Mutants of a minibinder against a YciI family protein

The target is a YciI family protein from Roseobacteraceae, possibly a single domain of it.

Target sequence: MKFVILFEDAPDADPDTRKTHMTRHLDFLERHSDKIEAAGPLSDTARLGRDGMWIVEADAEEDVDRLVQEDPFWPTGLRKSYAIIKWTQVYAAGSRLIAPS

Starting binder sequence: SREELLARMREQARRVSELMREFYDMRKAGASREELRAALRRTAAALERAKRLAGAAEASPADRYRVARRRRVLRRLAERSGLDFDEVREEVRR

Predicted structure:
């Protein structure tokens, strides 16, 4: 299964948190490259409380929860919350991933 | 049966994931080039088995894409360690 994870950052988080923990965060992403297909910050111009996003391949939502909580960013208090949204990927890298009909 | 082949394909894909993390951890721990190459070979073998099972099961385009994506990730991990992924993959394919 594939999931989109949307992160909301704590509004009063230390502004240096990302910088301080970035190397360990990037190492974590690389270690889980089999599951974490993509990750990055969002520019929340619509003010929807969506400050970061992952695309994750996992067997169950519970596996995604564990993965989020293993991230070095998690215990820092950077993230206020996250939403796990099941996603059907229909197109990627110039390929259709579903049959026509 | 197709369901049995798909289940075996998914088992091999899960093993690839475990082996990729082991490869990463060995690299970070300073494993030798010889040790990393052996780990890469084990990972590539599991991946090749998953690919063969996907073909035999007539797996969906989405399943084939997932196998191909893991191969691209493994290639990049190997390159960061100075290993030739294509050479190792050909050894596994014989």
């Amino acid at each position: 299964m594939k999931f989109v994870i949307l992160f909301e950052d704590a509004p009063d988080a230390d502004p240096d948190t990302r910088k301080t923990h970035m190397t360990r965060h990037l190492d974590f992403l690389e270690r889980h490259s089999d599951k974490i297909e993509a990750a990055g910050p969002l520019s929340d111009t619509a003010r929807l409380g969506r400050d970061g996003m992952w695309i994750v391949e996992a067997d169950a939502e519970e596996d995604v929860d564990r993965l989020v909580q293993e991230d070095p960013f998690w215990p820092t208090g950077l993230r206020k919350s996250y939403a796990i949204i099941k996603w059907t990927q229909v197109y990627a890298a110039g390929s259709r991933l579903i049959a026509p009909s | 049966s197709r369901e049995e082949l798909l289940a075996r394909m998914r088992e091999q894909a899960r093993r690839v994931s475990e082996l990729m993390r082991e490869f990463y951890d060995m690299r970070k721990a300073g494993a030798s080039r010889e040790e990393l190459r052996a780990a890469l070979r084990r990972t590539a073998a599991a991946l090749e088995r998953a690919k063969r099972l996907a073909g035999a099961a007539e797996a969906s385009p989405a399943d084939r894409y997932r196998v191909a994506r893991r191969r691209r990730v493994l290639r990049r991990l190997a390159e960061r360690s100075g290993l030739d992924f294509d050479e190792v993959r050909e050894e596994v394919r014989r």

All structures and binding outcomes here are computer predictions, not measurements.

1. Q: What do the binder changes R21V and S81A do? Arg21, on helix 1, rests against target Arg31 and forms a salt bridge with Asp34, but lies near the positive Lys35. Ser81, on helix 3, has no lasting target contact. A: The pair is predicted to strengthen binding, and this mutant becomes the parent for further changes. Val21 still touches target Arg31, while Ala81 stays out of contact. Removing a positive charge beside two basic target residues may outweigh the lost salt bridge, though neither change is tested alone.

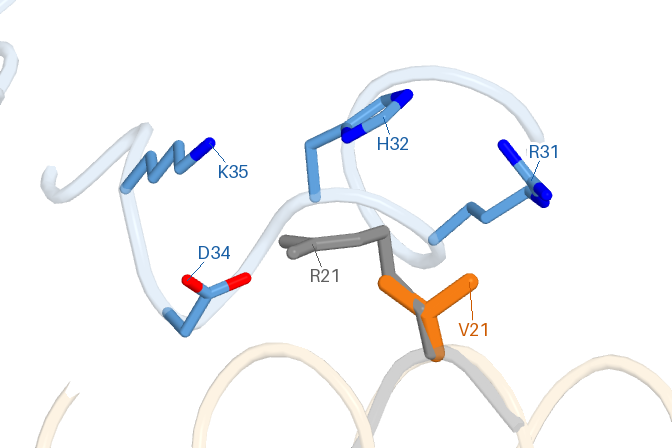
R21V with target Arg31, His32, Asp34 and Lys35, showing the old side chain in gray, the new one in orange and the target residues in blue. Throughout, dashed lines are the polar contacts of just the one model drawn; only those that persist from model to model count as bonds in the text.

2. Q: How do P61W and V73D fare on helix 3, where Pro61 meets target Leu97 and Ala99, and Val73 meets target Ser33? A: The calculation strongly disfavors them, and the parent stays. The mutant cannot be placed reliably on the target. Tryptophan may be too bulky, or aspartate may be repelled by the nearby target Asp34.

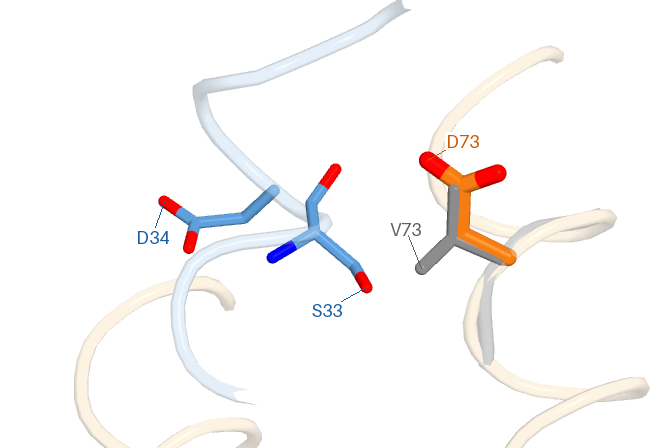
V73D, overlaid on the parent's pose, with target Ser33 and Asp34.

3. Q: On helix 3, Leu77 grazes target Glu30, and Arg80 forms a salt bridge with it. What follows from L77Q and R80N? A: Predicted binding is about unchanged, so the parent is kept. Gln77 hydrogen-bonds to target Ser33 and Asn80 to target Glu30. These bonds may offset the losses, which include both the Arg80 salt bridge and one from binder Arg69 to target Glu57.

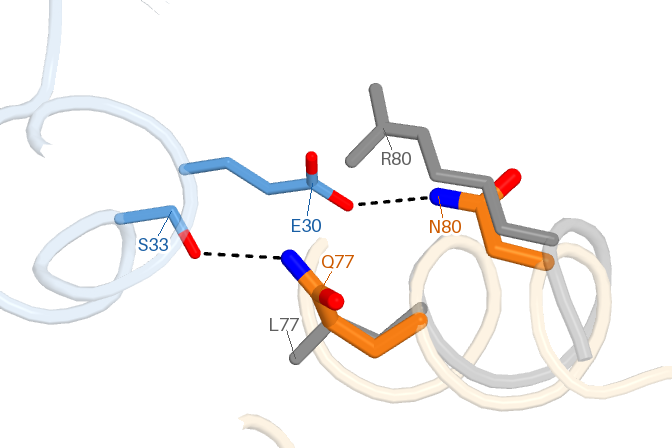
R80N and L77Q with target Glu30 and Ser33.

4. Q: What about Y24N, Y65F and R70G? Tyr24, on helix 1, hydrogen-bonds to the backbone of target Asp27 and lies against Glu30 and Arg31. On helix 3, Tyr65 covers target Ala92 and Leu97, and Arg70 pairs with target Glu57. A: They are expected to hurt greatly and are dropped. No dependable binding arrangement emerges. The mutant gives up an aromatic ring, a hydroxyl and a charge at separate sites, and glycine may loosen the helix, so the blame cannot be assigned.

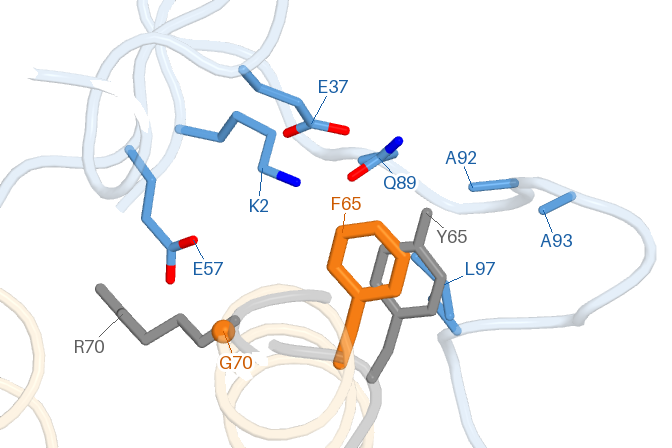
Y65F and R70G, overlaid on the parent's pose, with target residues including Glu57, Ala92 and Leu97.

5. Q: What happens with Y24H and P61Y, given that Tyr24 touches target Asp27, Glu30 and Arg31, and Pro61 touches target Leu97 and Ala99? A: The mutant comes out far behind the parent in the prediction, and its position on the target is uncertain. Histidine may be too short for tyrosine's hydrogen bond, and a large ring may again fit poorly in place of Pro61.

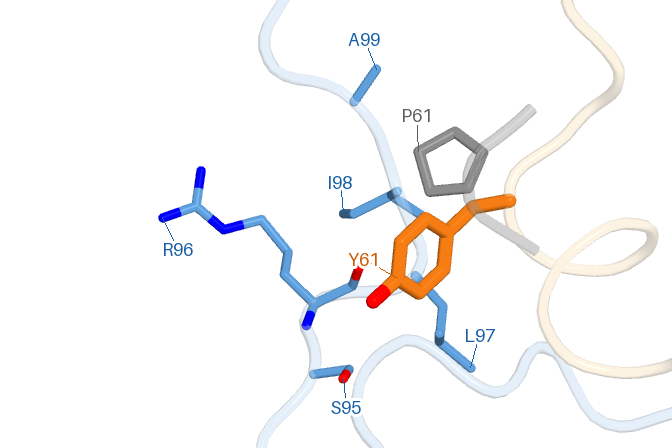
P61Y, overlaid on the parent's pose, with target Ser95 through Ala99.

6. Q: Met20, on helix 1, leans on target Asp34, while Arg70 forms a salt bridge with target Glu57. What is the effect of M20S and R70K? A: The calculation favors them, and both enter the parent. Ser20 only brushes target Asp34, which now pairs with Lys70, and binder Arg14 gains contact with target Asp59. The smaller serine may leave room for lysine to reach the aspartate, though their effects are not separated.

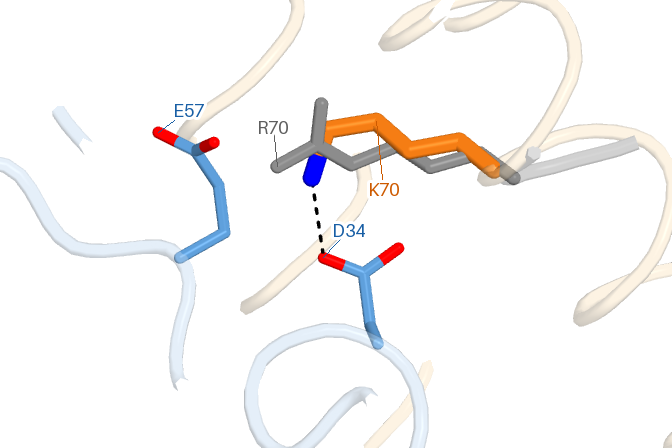
R70K with target Asp34 and Glu57.

7. Q: What if Y24F removes the hydroxyl that bonds to the backbone of target Asp27, and K70R replaces the lysine paired with target Asp34? A: This is predicted to weaken binding greatly, and neither change is kept. The binder docks differently, with Phe24 against target Glu70, Asp71, Pro72 and Pro75, and binder Arg70 paired with target Asp12. Since earlier parents hold the original site with Arg70, the missing hydroxyl is the likelier cause.

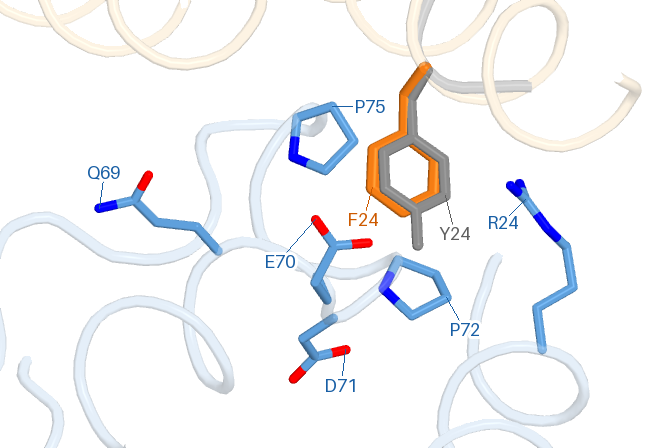
Y24F, with the parent overlaid on the new pose, near target residues including Glu70, Asp71, Pro72 and Pro75.

8. Q: How does the binder respond to L77I and R80L? Leu77 lightly touches target Glu30 and Ser33, and Arg80 has its salt bridge to that glutamate. A: The mutant is heavily disfavored by the calculation and set aside. It has no trustworthy placement. Leucine offers target Glu30 neither a charge nor the hydrogen bond that asparagine makes in mutant 3, which may matter, as may isoleucine's poorer fit in a helix.

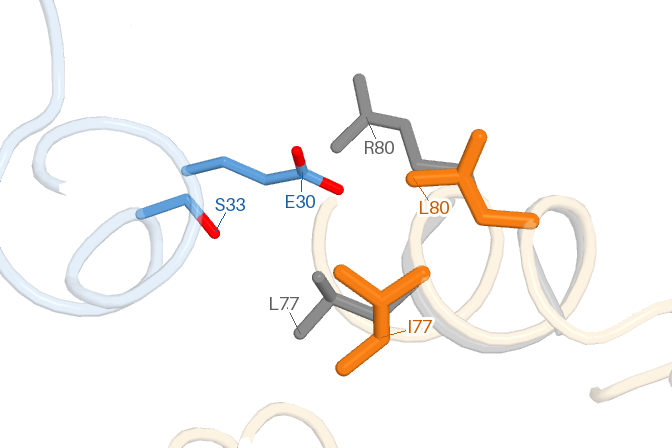
R80L and L77I, overlaid on the parent's pose, with target Glu30 and Ser33.

9. Q: Binder Arg27, on helix 1, and Arg80 both pair with target Glu30, while Arg66, on helix 3, pairs with target Glu57. What comes of R27N, R66V and R80L? A: They are expected to hurt badly, so the parent stands. The model finds no convincing complex. Stripping three positive charges from a face that meets acidic residues probably costs too much attraction.

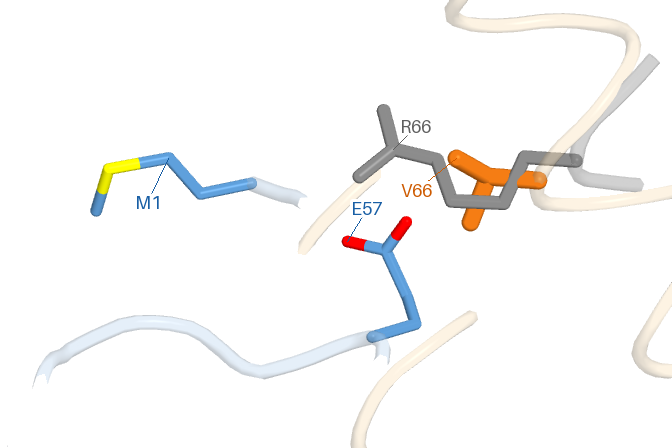
R66V, overlaid on the parent's pose, with target Met1 and Glu57.

10. Q: What do V21I and Y24K do, where Val21 and Tyr24 both rest on target Arg31 and the tyrosine also reaches target Asp27 and Glu30? A: The mutant falls far behind in the prediction and is discarded. Its docking is unresolved. Lysine puts a positive charge near target Arg31 in place of a flat ring, which seems more disruptive than isoleucine's extra carbon.

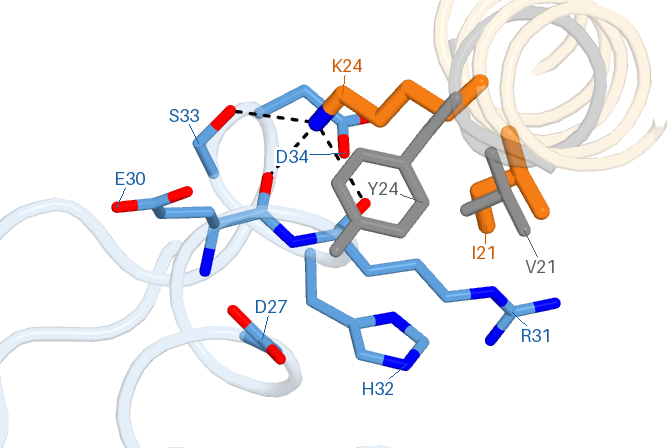
Y24K and V21I with target residues including Asp27, Glu30 and Arg31.

11. Q: Ser20 just reaches target Asp34, and Tyr24 spans target Asp27, Glu30 and Arg31. How do S20N and Y24Q compare? A: They are predicted to weaken binding sharply and are not retained. Asn20 hydrogen-bonds to target Asp34 and Gln24 to the backbone of target Glu30. Binder Lys28 gains a salt bridge to target Asp27, while binder Arg27 loses its own to Glu30. The new polar contacts apparently cannot replace that bridge and the tyrosine's fit.

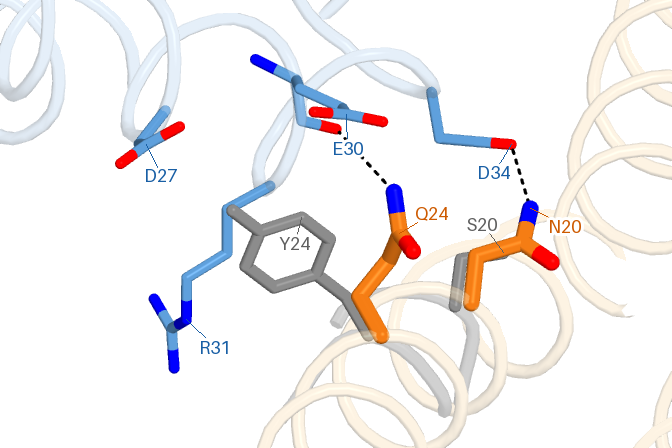
Y24Q and S20N with target Asp27, Glu30, Arg31 and Asp34.

12. Q: What about A62L and V73N on helix 3, where Ala62 skims target Leu97 and Val73 sits against target Ser33? A: The calculation strongly disfavors the pair, leaving the parent in place. The binder shifts, so that Leu62 grazes target Asp12 and Asn73 grazes target Pro75, Thr76 and Gly77. Losing valine's compact nonpolar contact may unseat it, although the leucine could also contribute.

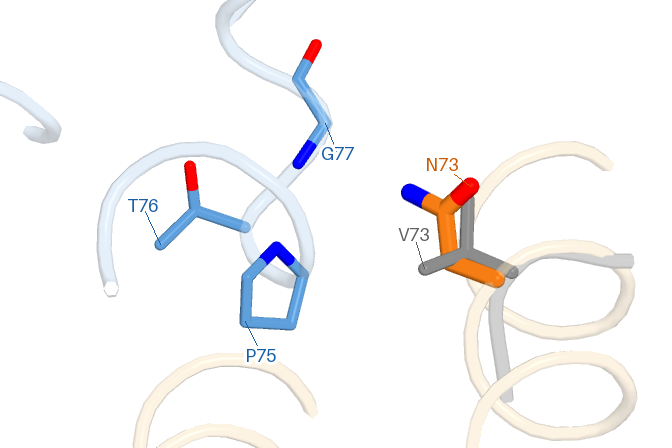
V73N, with the parent overlaid on the new pose, near target Pro75, Thr76 and Gly77.

13. Q: Ser17, on helix 1, hydrogen-bonds to target Asp34. Arg69, on helix 3, bonds to that residue's backbone and forms a salt bridge with target Glu37. What results from S17K and R69K? A: They are expected to hurt severely and are dropped. No reliable pose is found. Lysine may crowd the space that serine fills, and it lacks the broad hydrogen-bonding head that lets arginine serve two partners.

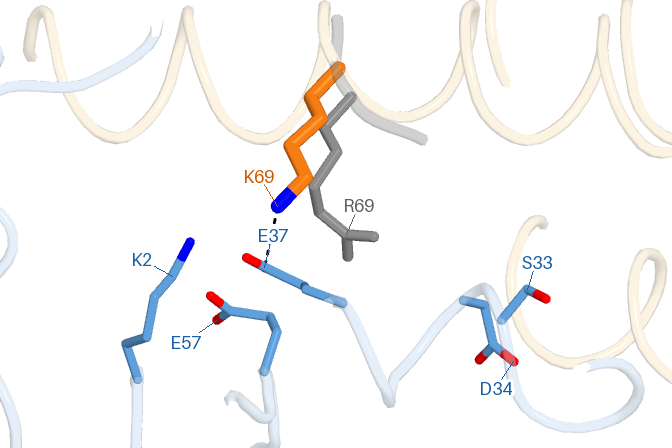
R69K with target Lys2, Ser33, Asp34, Glu37 and Glu57.

14. Q: How do Y24H, V73Q and R80N fare together? Tyr24 contacts target Asp27, Glu30 and Arg31, Val73 contacts target Ser33, and Arg80 pairs with target Glu30. A: The mutant comes out far behind the parent in the prediction, without a well-defined place on the target. Because R80N is tolerated in mutant 3, suspicion falls more on the other two changes, although Gln77 may compensate in that earlier case.

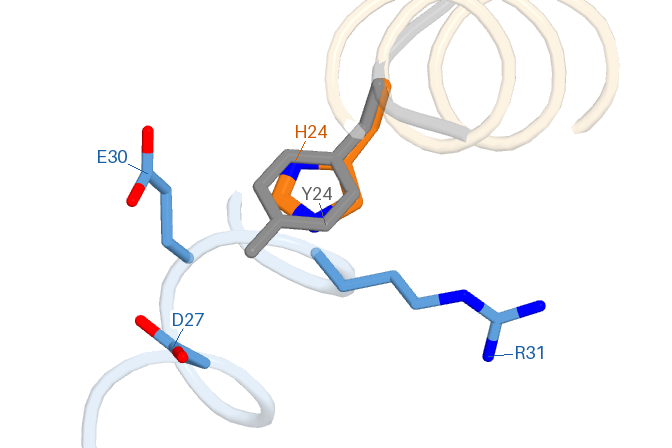
Y24H, overlaid on the parent's pose, with target Asp27, Glu30 and Arg31.

15. Q: What is the effect of R14K and R69K? Arg14, on helix 1, forms a salt bridge with target Asp59, and Arg69 links target Glu37 to the Asp34 backbone. A: A large weakening of binding is predicted, so both arginines stay. Lys14 has no lasting contact. Lys69 keeps the salt bridge to target Glu37, near target Lys2, but loses the backbone bond, while binder Lys28 gains a bridge to target Asp27. Charge alone seems insufficient at one or both positions.

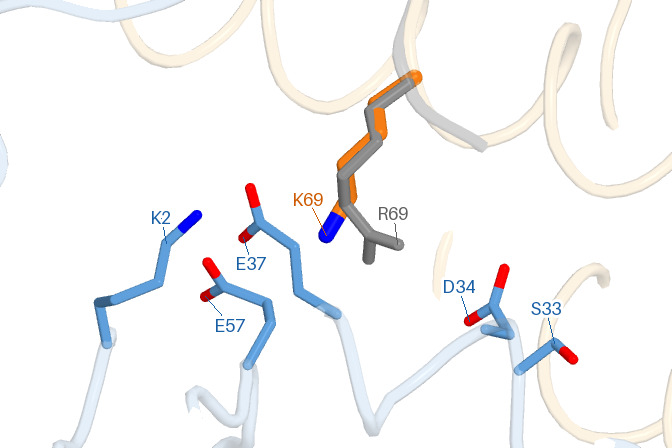
R69K with target Lys2, Ser33, Asp34, Glu37 and Glu57.

16. Q: Ala13, on helix 1, has no lasting target contact, Ala62 skims target Leu97, and Arg66 pairs with target Glu57. What do A13G, A62Q and R66N do? A: They are expected to help, and all three pass into the parent. Gln62 lies against target Leu97 and hydrogen-bonds to its backbone, while Asn66 touches target Glu57 without a salt bridge. Gly13 brushes target Asp34, and binder Ser17 gains a backbone hydrogen bond with that residue. The new bonds may reflect a closer fit, but no single change can be credited.

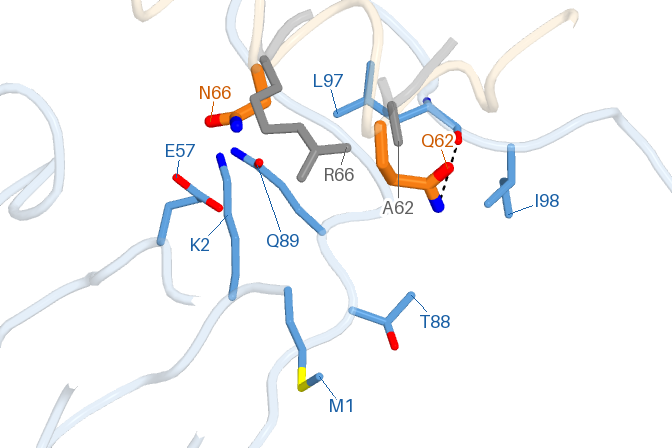
A62Q and R66N with target residues including Glu57, Gln89 and Leu97.

17. Q: What happens with V21R and N66H, where Val21 touches target Arg31 and Asn66 touches target Glu57? A: The mutant is strongly disfavored by the calculation and is not kept. Arg21 sits near the positive target Arg31 and Lys35, and His66 meets target Lys2 and Glu57. Binder Ser17 loses its backbone bond with target Asp34, although binder Gln62, Arg69 and Lys70 gain bonds to the target backbone. Repulsion at Arg21 would agree with mutant 1, and histidine may add to the cost.

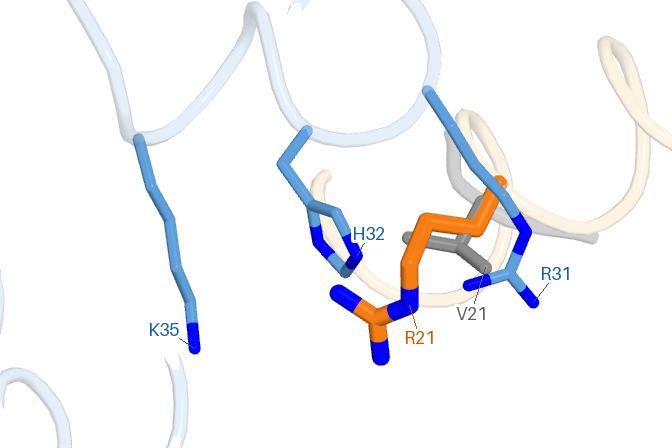
V21R with target Arg31, His32 and Lys35.

18. Q: How does V21R fare alongside Q62E? Val21 rests on target Arg31, and Gln62 bonds to the backbone of target Leu97. A: The pair is predicted to weaken binding, and the parent remains. Arg21 touches target Arg31 and His32, again near Lys35. Glu62 trades target Leu97 for Gln89, while target Asp34 loses its salt bridge with binder Lys70 and its backbone bond with binder Ser17. Repulsion is again plausible, and glutamate's side chain cannot donate the hydrogen bond that glutamine can.

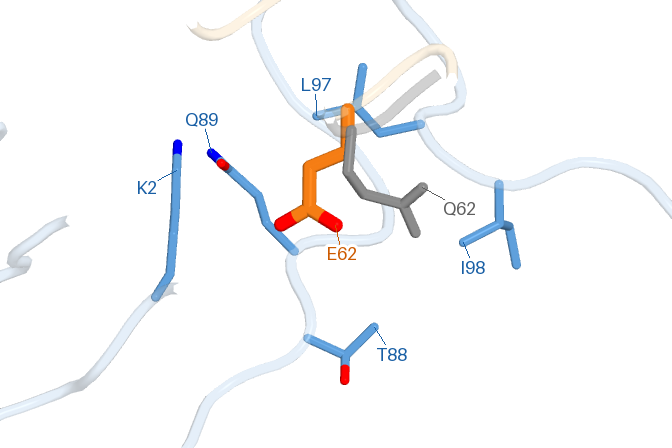
Q62E with target Lys2, Thr88, Gln89, Leu97 and Ile98.

The best design overall is mutant 16, which carries A13G, M20S, R21V, A62Q, R66N, R70K and S81A. It comes out far ahead of the start in the prediction, with a confidently modelled interface.

Final binder sequence: SREELLARMREQGRRVSELSVEFYDMRKAGASREELRAALRRTAAALERAKRLAGAAEASPQDRYNVARKRRVLRRLAERAGLDFDEVREEVRR

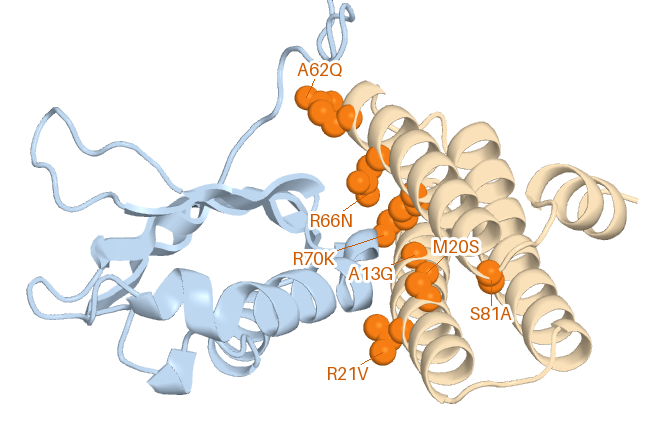
The whole final complex, with the target in pale blue, the binder in pale orange and the side chains that differ from the start as orange spheres.

The predictions favor a binder that meets this target's acidic residues with positive charges and hydrogen-bond donors. On helix 1, that means Arg14 for target Asp59, a small polar Ser17 for target Asp34, and Arg27 for target Glu30. The basic target Arg31 is better met by a neutral Val21, an acidic Asp25 and the ring of Tyr24, whose hydroxyl reaches the target backbone. Every mutant lacking that tyrosine falls far behind, though each also carries other changes.

On helix 3, the predictions favor Arg69 between target Glu37 and the Asp34 backbone, Lys70 between target Asp34 and Glu57, a compact Val73 on target Ser33, and Arg80 or perhaps another donor for target Glu30. Binder Pro61, Gln62 and Tyr65 gather around target Leu97, with glutamine bonding to its backbone, and position 66 can do without a charge when Asn66 accompanies Gly13 and Gln62.

Judging from these combined changes, the things to avoid in the binder are a positive charge at 21, any replacement of Tyr24, large rings at 61, an acid at 62, lysine at 69, polar side chains at 73 and leucine at 80.